Engineer: What is the starting design, and how does it sit on its target?

Analyst: It is an antibody Fv against a winged helix-turn-helix domain-containing protein from an unclassified Streptomyces. All structures and outcomes here are computed, with none measured by experiment.

Engineer: The target sequence is: MPRSLETLLGRPRAQILALLSEPASTTELAHRLNVSPPAVSQHLSVLAAAHLVDRTRHGRHVHYRQSPLGAALHTAQNDPPPHP

The starting antibody is: VH: QVQLLESGGKLVKPGGSLRLSCAASGFTFREYAMIWIRQAPGKGLEWISYIFPRRSFKIYADSLMGRFTISRDNAKNSLYLQMNSLRTEDTAVYYCARLDELEEPGGVTVALFEHWGQGTLVTVSS VL: DIVMTQSPLSLPVTPGEPASISCRSSQSLVDSNGKNYLEWYLQKPGQSPQLLIYLASNRFSGVPDRFSGSGSGTDFTLKISRVEAEDAGVYYCMQSFSRYLTFGGGTKVEIK

Folding the sequences together gives this model.
Amino acid sequence: MPRSLETLLGRPRAQILALLSEPASTTELAHRLNVSPPAVSQHLSVLAAAHLVDRTRHGRHVHYRQSPLGAALHTAQNDPPPHP
Amino acid sequence: QVQLLESGGKLVKPGGSLRLSCAASGFTFREYAMIWIRQAPGKGLEWISYIFPRRSFKIYADSLMGRFTISRDNAKNSLYLQMNSLRTEDTAVYYCARLDELEEPGGVTVALFEHWGQGTLVTVSS
Amino acid sequence: DIVMTQSPLSLPVTPGEPASISCRSSQSLVDSNGKNYLEWYLQKPGQSPQLLIYLASNRFSGVPDRFSGSGSGTDFTLKISRVEAEDAGVYYCMQSFSRYLTFGGGTKVEIK
């Protein structure tokens, strides 16, 4: 299992980033990770401030997904580097 | 205008089964999580089950002991609750509601229920 | 589960007088940023619940300013500064702190 992103971000934020390869709401992430909604909101705020996730609002539905940067970071942890 | 309309409530004997429906209109149904909440006569509100749009992820209250199944049909804009092995304590008005999320400054998102159906009465009695 | 306890169970009020409803949670509802995940709903006779207050003290859109919420941690209060006939119904607190939402038992406000 890739652990380098967990070392950089901490385990909860790395797990959230991985789950956000598909869009999800705070409430869904809380249930999937067995953590409180406030804890998820705090992690999402940090990830959003770092530009790793994007927030989209459609009316009364708010969902998050990996940003292009977040997707690249998540993908890079799983692939060996090609060369310089 | 968001509208939710429950149907299917009726008198059922203990041990019986019943399926409730919730017809949705006025919003993009497939994008929203939906919930069933019940209210026993003279009692408070109790959540039963959530269903999320992503791969129909489902959550149930422990008190149901696996007797109820939530489902949705996005093509028909409909939410369902299949209730099995009914007991007298399941007697209640059953509401469907849309899960809304309200944003606050600082990235706080709180789950809220702005839109509810009118409810459908399920009576479980011998 | 977080247990929500409301008091009083029944509250008769003369029109124009204030009303105060208490809600207590079995554990703290405050997050690390000081936000209290406590909501208030009103269920008028024959109707489904309607949202009044979110995050302990914020009035939802369209809710009259005679409604105010306060409290922190485990103790919360909903106040109606001058009760009107349309305010009759059952008031519920709800916690949104846990992924498993729970409601209080309700407070029935009756207009005398």

Which parts meet?

Analyst: I label antibody residues HC or LC for heavy or light chain, numbered sequentially along each chain. In CDR-H3, HC E101 hydrogen-bonds to target S25 and T27, while HC E103 and E114 pair with arginines in the target's R55 to R60 stretch. CDR-H2 lies against the helix bearing target E28, H31 and R32. The light chain covers target H31, N34, P38 and Q42.

Engineer: What does LC R99T do?

Analyst: It is predicted to be harmful. The arginine lies along target A30, H31 and N34, hydrogen-bonding to H31 through its backbone and also to N34. Threonine meets target A30, H31 and P37 but loses those bonds, which may be the cost here. The starting design remains the running best.

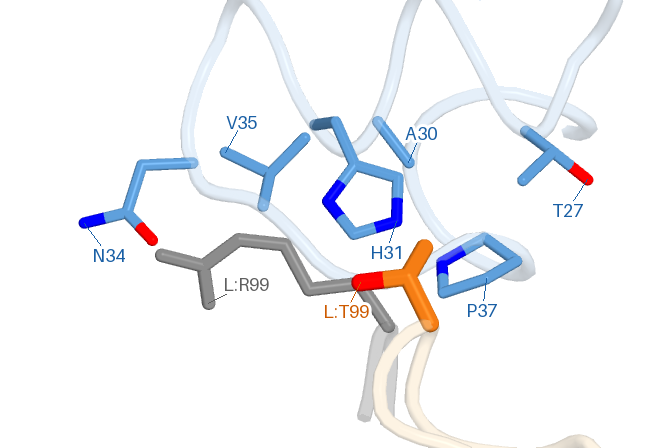
LC R99T near target A30, H31, N34 and P37, with the old side chain gray, the new one orange and target residues blue. In every panel, a dashed line is a polar contact in that particular model; the description keeps to bonds found in a majority of the models.

Engineer: And HC E31D/Y50K/E114D with LC F97I?

Analyst: The calculation strongly disfavors it. Beforehand, the HC E31 backbone bonds to target H61, HC Y50 grazes target H31, HC E114 pairs with target R60, and LC F97 rests on target P38. The mutant cannot be placed reliably, so its contacts and the change responsible are unknown.

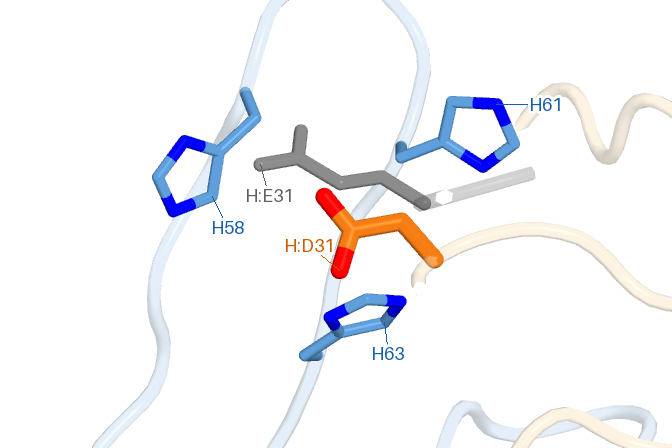
HC E31D beside target H58, H61 and H63.

Engineer: How about HC R54H/F57Y/D100E/L102Y?

Analyst: This comes out ahead in the prediction and becomes the running best. HC H54 rests on target P23, giving up the arginine's salt bridge to target E22 but also its closeness to positively charged target R32. HC Y57 stays against target R32 while leaving H31, HC Y102 keeps leucine's contact with target R60, and HC E100 leaves R60. Less charge repulsion may help, but no change is isolated.

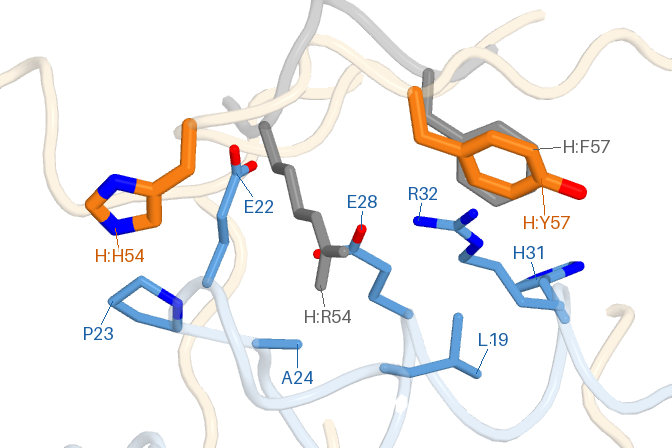
HC R54H/F57Y with target E22, P23, H31 and R32.

Engineer: What about HC I59M/Y102L/G106S with LC S32G?

Analyst: Computed binding goes down. HC M59 and L102 still contact target H31 and R60, respectively, while HC S106 loses a faint touch on target S45. Glycine at LC 32 has no hydroxyl, and the hydrogen bond to target Q42 disappears. HC H54 and R55 also lose contacts around target L19 to P23, so the cost may be spread out.

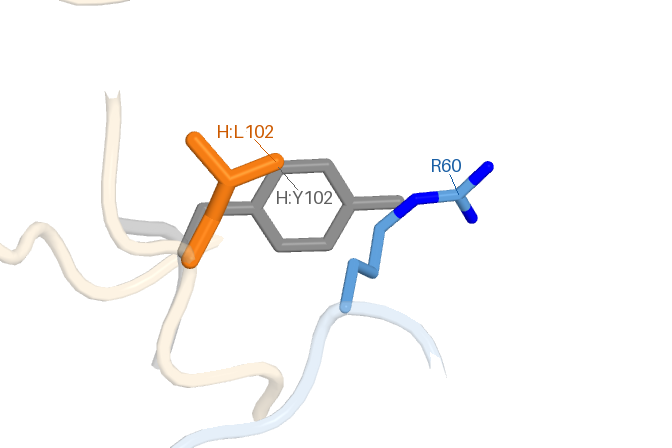
HC Y102L next to target R60.

Engineer: How does HC E31L/F52Y with LC S32L fare?

Analyst: It is predicted to be tolerated, about level with the running best, which stays. HC L31 settles against target H58, which glutamate only grazes. HC Y52 keeps the ring's contacts with target T27, E28 and H31 and adds a hydrogen bond to T27. LC L32 loses the bond to target Q42, so gains and losses may cancel.

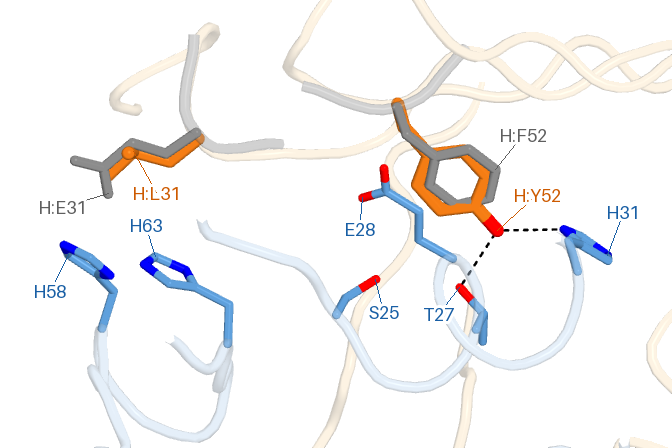
HC E31L/F52Y among target T27, E28, H31 and H58.

Engineer: And HC R55K/L99I/G106I with LC S98T?

Analyst: That mutant comes out behind in the prediction. Lysine at HC 55 keeps the salt bridge to target E22 but lacks arginine's links to target E28 and the L19 backbone, perhaps because its smaller charged group spans fewer partners. HC I99 loses leucine's contact with target T27. HC I106 gains one with target R55, and LC 98 stays at the fringe of target P37.

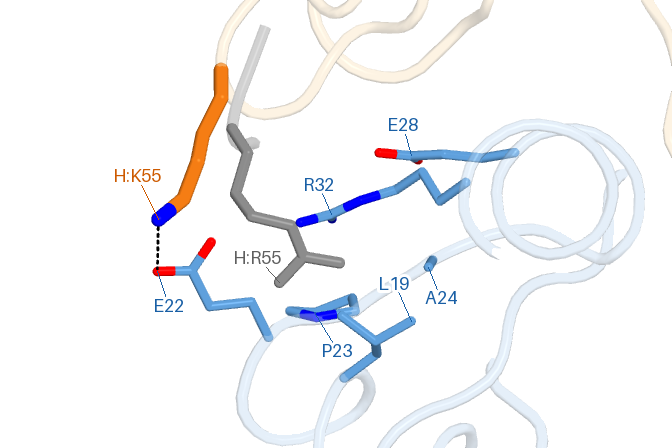
HC R55K near target L19, E22, E28 and R32.

Engineer: What happens with LC L101I?

Analyst: It is predicted to be helpful and joins the running best. Neither side chain makes lasting contact with the target, so the contacts do not explain the gain.

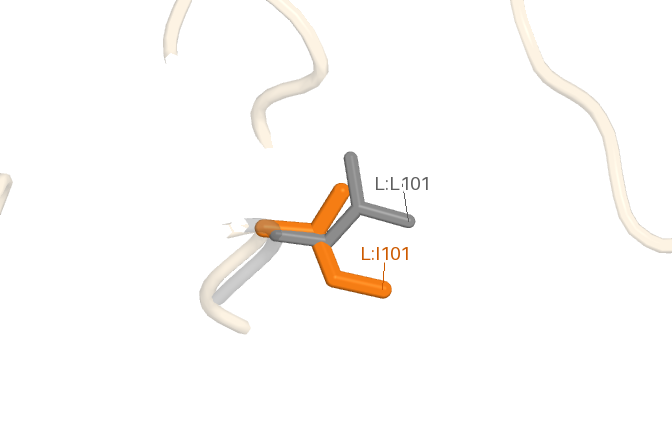
LC L101I, with no target residue near enough to draw.

Engineer: What of HC Y32K/Y57N with LC S32G/S96F?

Analyst: Computed binding goes down sharply, and no dependable pose emerges. The changes remove aromatic rings from target H61, H31 and R32, take away the serine bonding to target Q42, and add bulk near target P37. Any of these could contribute.

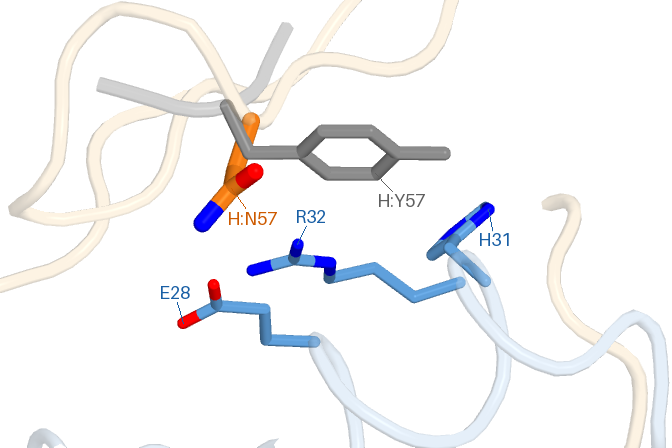
HC Y57N laid onto the earlier design's pose, beside target E28, H31 and R32.

Engineer: And HC E104I with LC S96V/Y100L?

Analyst: The calculation favors it, making it the running best. The changed residues do little directly: HC I104 newly grazes target R60, LC V96 stays marginal to target P37, and LC L100 touches target H31 less than tyrosine does. Elsewhere, the HC G107 backbone bonds to target R55 and HC V108 meets target S41, while HC E103 loses its bridge to target R55. The benefit may come from CDR-H3 settling differently.

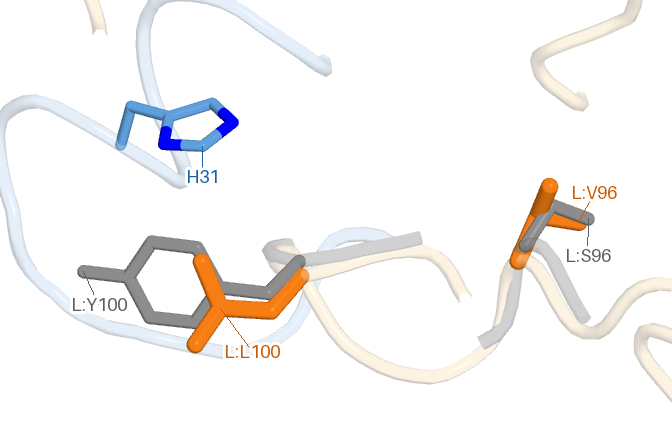
LC S96V/Y100L with target H31.

Engineer: How does HC Y32N/F52L/P53Y do?

Analyst: It is predicted to be very damaging. HC N32 adds a hydrogen bond to target H61, and HC Y53 gains one to target H63. However, HC L52 loses the ring's contact with target H31, and HC H54 and R55 lose contacts with target P23, L19 and E22. Replacing the proline may reshape CDR-H2, though its part cannot be separated.

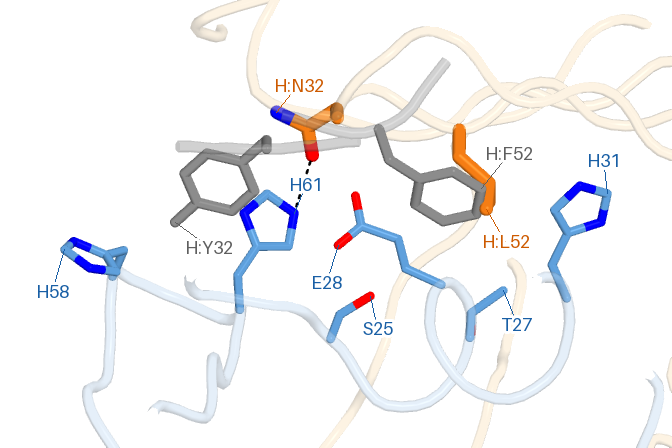
HC Y32N/F52L near target T27, E28, H31 and H61.

Engineer: What about HC L99F/E100R/Y102F?

Analyst: It comes out far behind in the prediction. HC F99 still contacts target T27. HC R100 puts a positive charge against target R60, where glutamate only brushes neighboring H61, and HC F102 lacks tyrosine's hydrogen bond to R60. Repulsion is a plausible cause, and HC E101 also loses its bond to target S25.

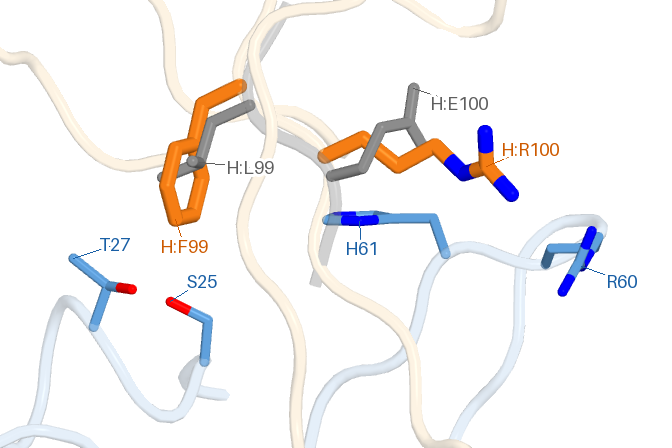
HC L99F/E100R beside target T27, R60 and H61.

Engineer: And HC I59V with LC Y37I/R99S/L100M?

Analyst: This is strongly disfavored by the calculation. The pose moves, and HC V59 and LC M100 lose touch with target H31. LC S99 bonds through its backbone to target H31 and N34 but covers less of that helix than arginine. LC I37 keeps target P38 and adds S36. Smaller side chains may seat this edge differently.

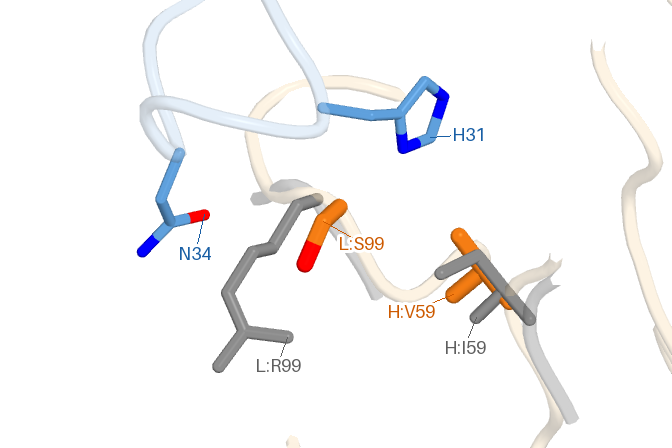
LC R99S and HC I59V near target H31 and N34, with the old binder laid onto the new pose.

Engineer: What does HC E101D with LC Y37R/Y54F/R99M give?

Analyst: Computed binding goes down steeply. HC D101 keeps most of glutamate's bonds around target S25, T27, H61 and V62, although the binder shifts. LC R37 only skims target P38, LC M99 loses the bonds to target H31 and N34, and LC 54 has no stable contact either way. The losses at LC 37 and 99 look likelier causes, without clearing the aspartate.

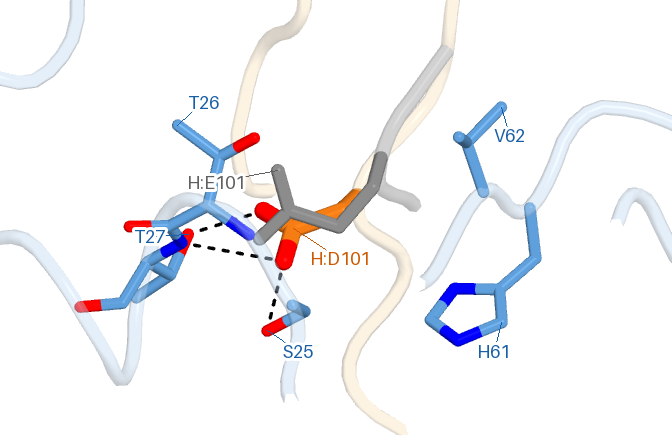
HC E101D among target S25, T26, T27, H61 and V62.

Engineer: How about HC T109W?

Analyst: It is predicted to be harmless, with no clear gain, so the running best keeps threonine. Threonine hydrogen-bonds to target T26 and, through its backbone, to S41. Tryptophan instead spreads over target T26, P37, P38 and S41, apparently trading polar bonds for surface of similar worth.

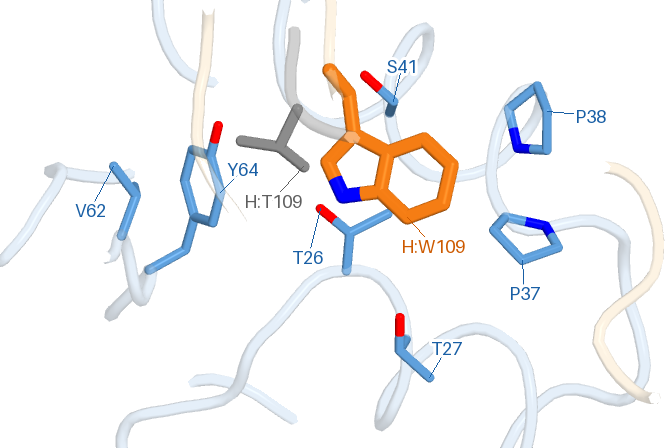
HC T109W with target T26, P37, P38, S41 and V62.

Engineer: And HC F52Y/Y102H with LC Y37R?

Analyst: That is predicted to be very harmful, and the model finds no convincing placement. The original rings lie on the target's T27 to H31 patch, R60 and P38, respectively. HC F52Y appears earlier in a tolerated mutant and LC Y37R in a strongly disfavored one, which casts suspicion on LC Y37R, though HC Y102H may contribute.

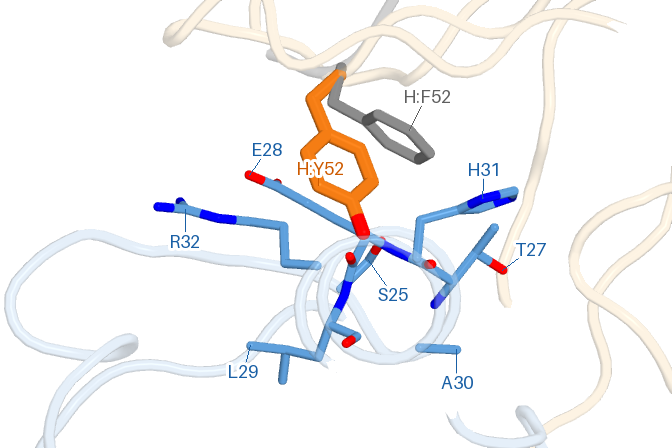
HC F52Y laid onto the earlier design's pose, near target T27, E28 and H31.

Engineer: What does LC Y37I do alone?

Analyst: It comes out far behind in the prediction. Isoleucine still touches target P38 and adds S36, but the binder moves, and distant HC E31, H54 and R55 lose contacts with target H58, P23 and L19. Aromatic rings sit well against proline, so this tyrosine may help orient the whole antibody.

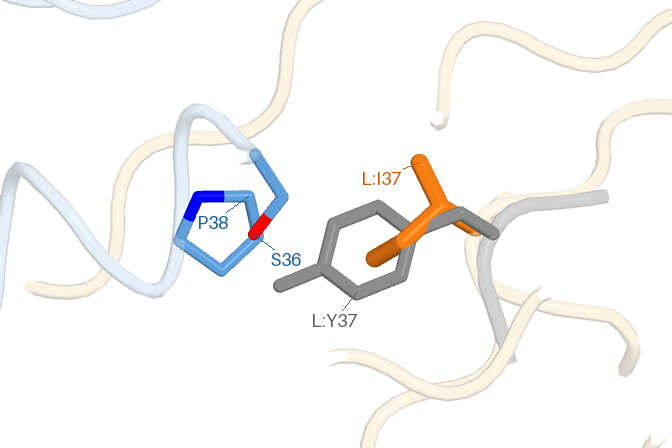
LC Y37I beside target S36 and P38, with the old binder laid onto the new pose.

Engineer: And HC I59L with LC Y54R/R99Y?

Analyst: The calculation heavily disfavors it. HC L59 still meets target H31, LC 54 remains without stable contact, and LC Y99 keeps arginine's contacts except the backbone bond to target H31. HC F52 loses target H31 and HC G107 loses target R55, but the contacts explain so large a drop poorly.

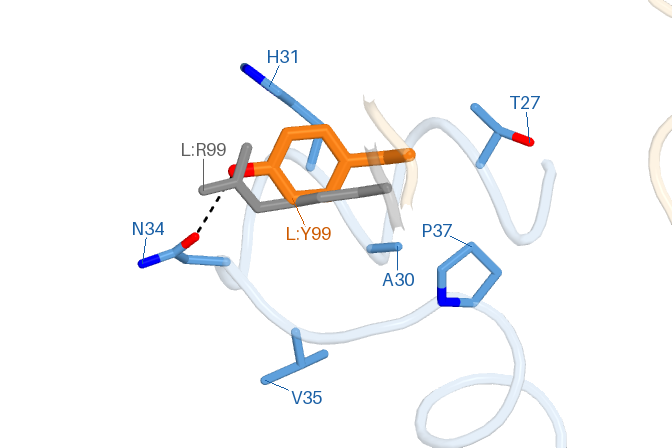
LC R99Y near target A30, H31 and N34.

Engineer: What about HC Y102I/V108Y with LC R99V?

Analyst: It is predicted to be tolerated, roughly matching the running best without replacing it. HC I102 stays against target R60 but loses the hydrogen bond. LC V99 gives up the bonds to target H31 and N34 while reaching T27 and P37. HC Y108 keeps target S41 and extends to P38, which may compensate.

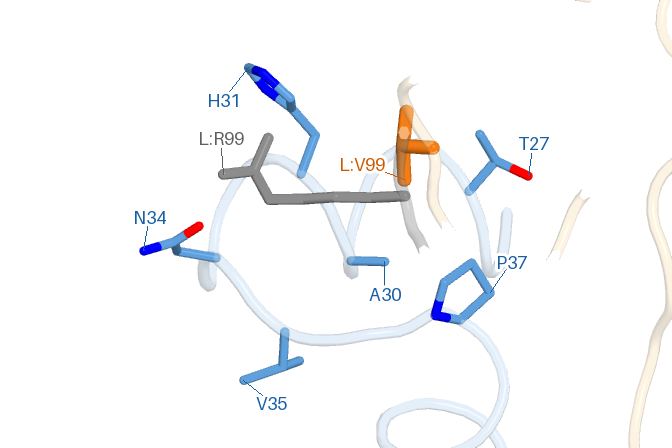
LC R99V with target T27, A30, H31, N34 and P37.

Engineer: Which design is best overall?

Analyst: The one carrying HC R54H/F57Y/D100E/L102Y/E104I and LC S96V/Y100L/L101I. It comes out far ahead of the start in the prediction, with a confidently modelled interface.

Its sequence is: VH: QVQLLESGGKLVKPGGSLRLSCAASGFTFREYAMIWIRQAPGKGLEWISYIFPHRSYKIYADSLMGRFTISRDNAKNSLYLQMNSLRTEDTAVYYCARLEEYEIPGGVTVALFEHWGQGTLVTVSS VL: DIVMTQSPLSLPVTPGEPASISCRSSQSLVDSNGKNYLEWYLQKPGQSPQLLIYLASNRFSGVPDRFSGSGSGTDFTLKISRVEAEDAGVYYCMQVFSRLITFGGGTKVEIK

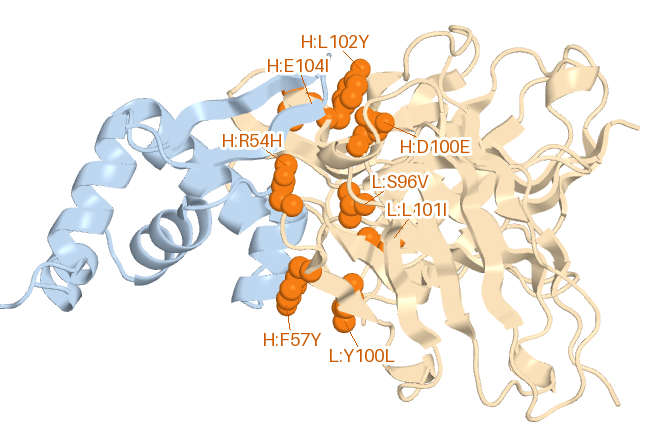
The whole final complex, with the target pale blue, the binder pale orange and side chains that differ from the start as orange spheres.

Engineer: What does this target want from a binder?

Analyst: The predictions favor tyrosine at LC 37 against target P38, flanked by LC D31 and F97. Along target T27 to N34, they favor aromatic HC F52 and Y57, hydrophobic HC I59, and arginine at LC 99, although valine there is tolerated in one combination. HC R55 links target E22, E28 and the L19 backbone, with histidine beside it at HC 54.

In CDR-H3, the favored design is acidic and rich in hydrogen bonds. HC E101 ties target S25 and T27 to the H61 and V62 strand, HC E103 pairs with target R57, and HC Y102 bonds to target R60. HC 109 accepts threonine or tryptophan. Away from direct contact, isoleucine is preferred to leucine at LC 101.

The clearest things to avoid are LC Y37I and, less severely, LC R99T, each disfavored alone. Combined changes also argue, less directly, against arginine at LC 37, positive charge beside target R60, and disturbing CDR-H2 around HC P53 and R55.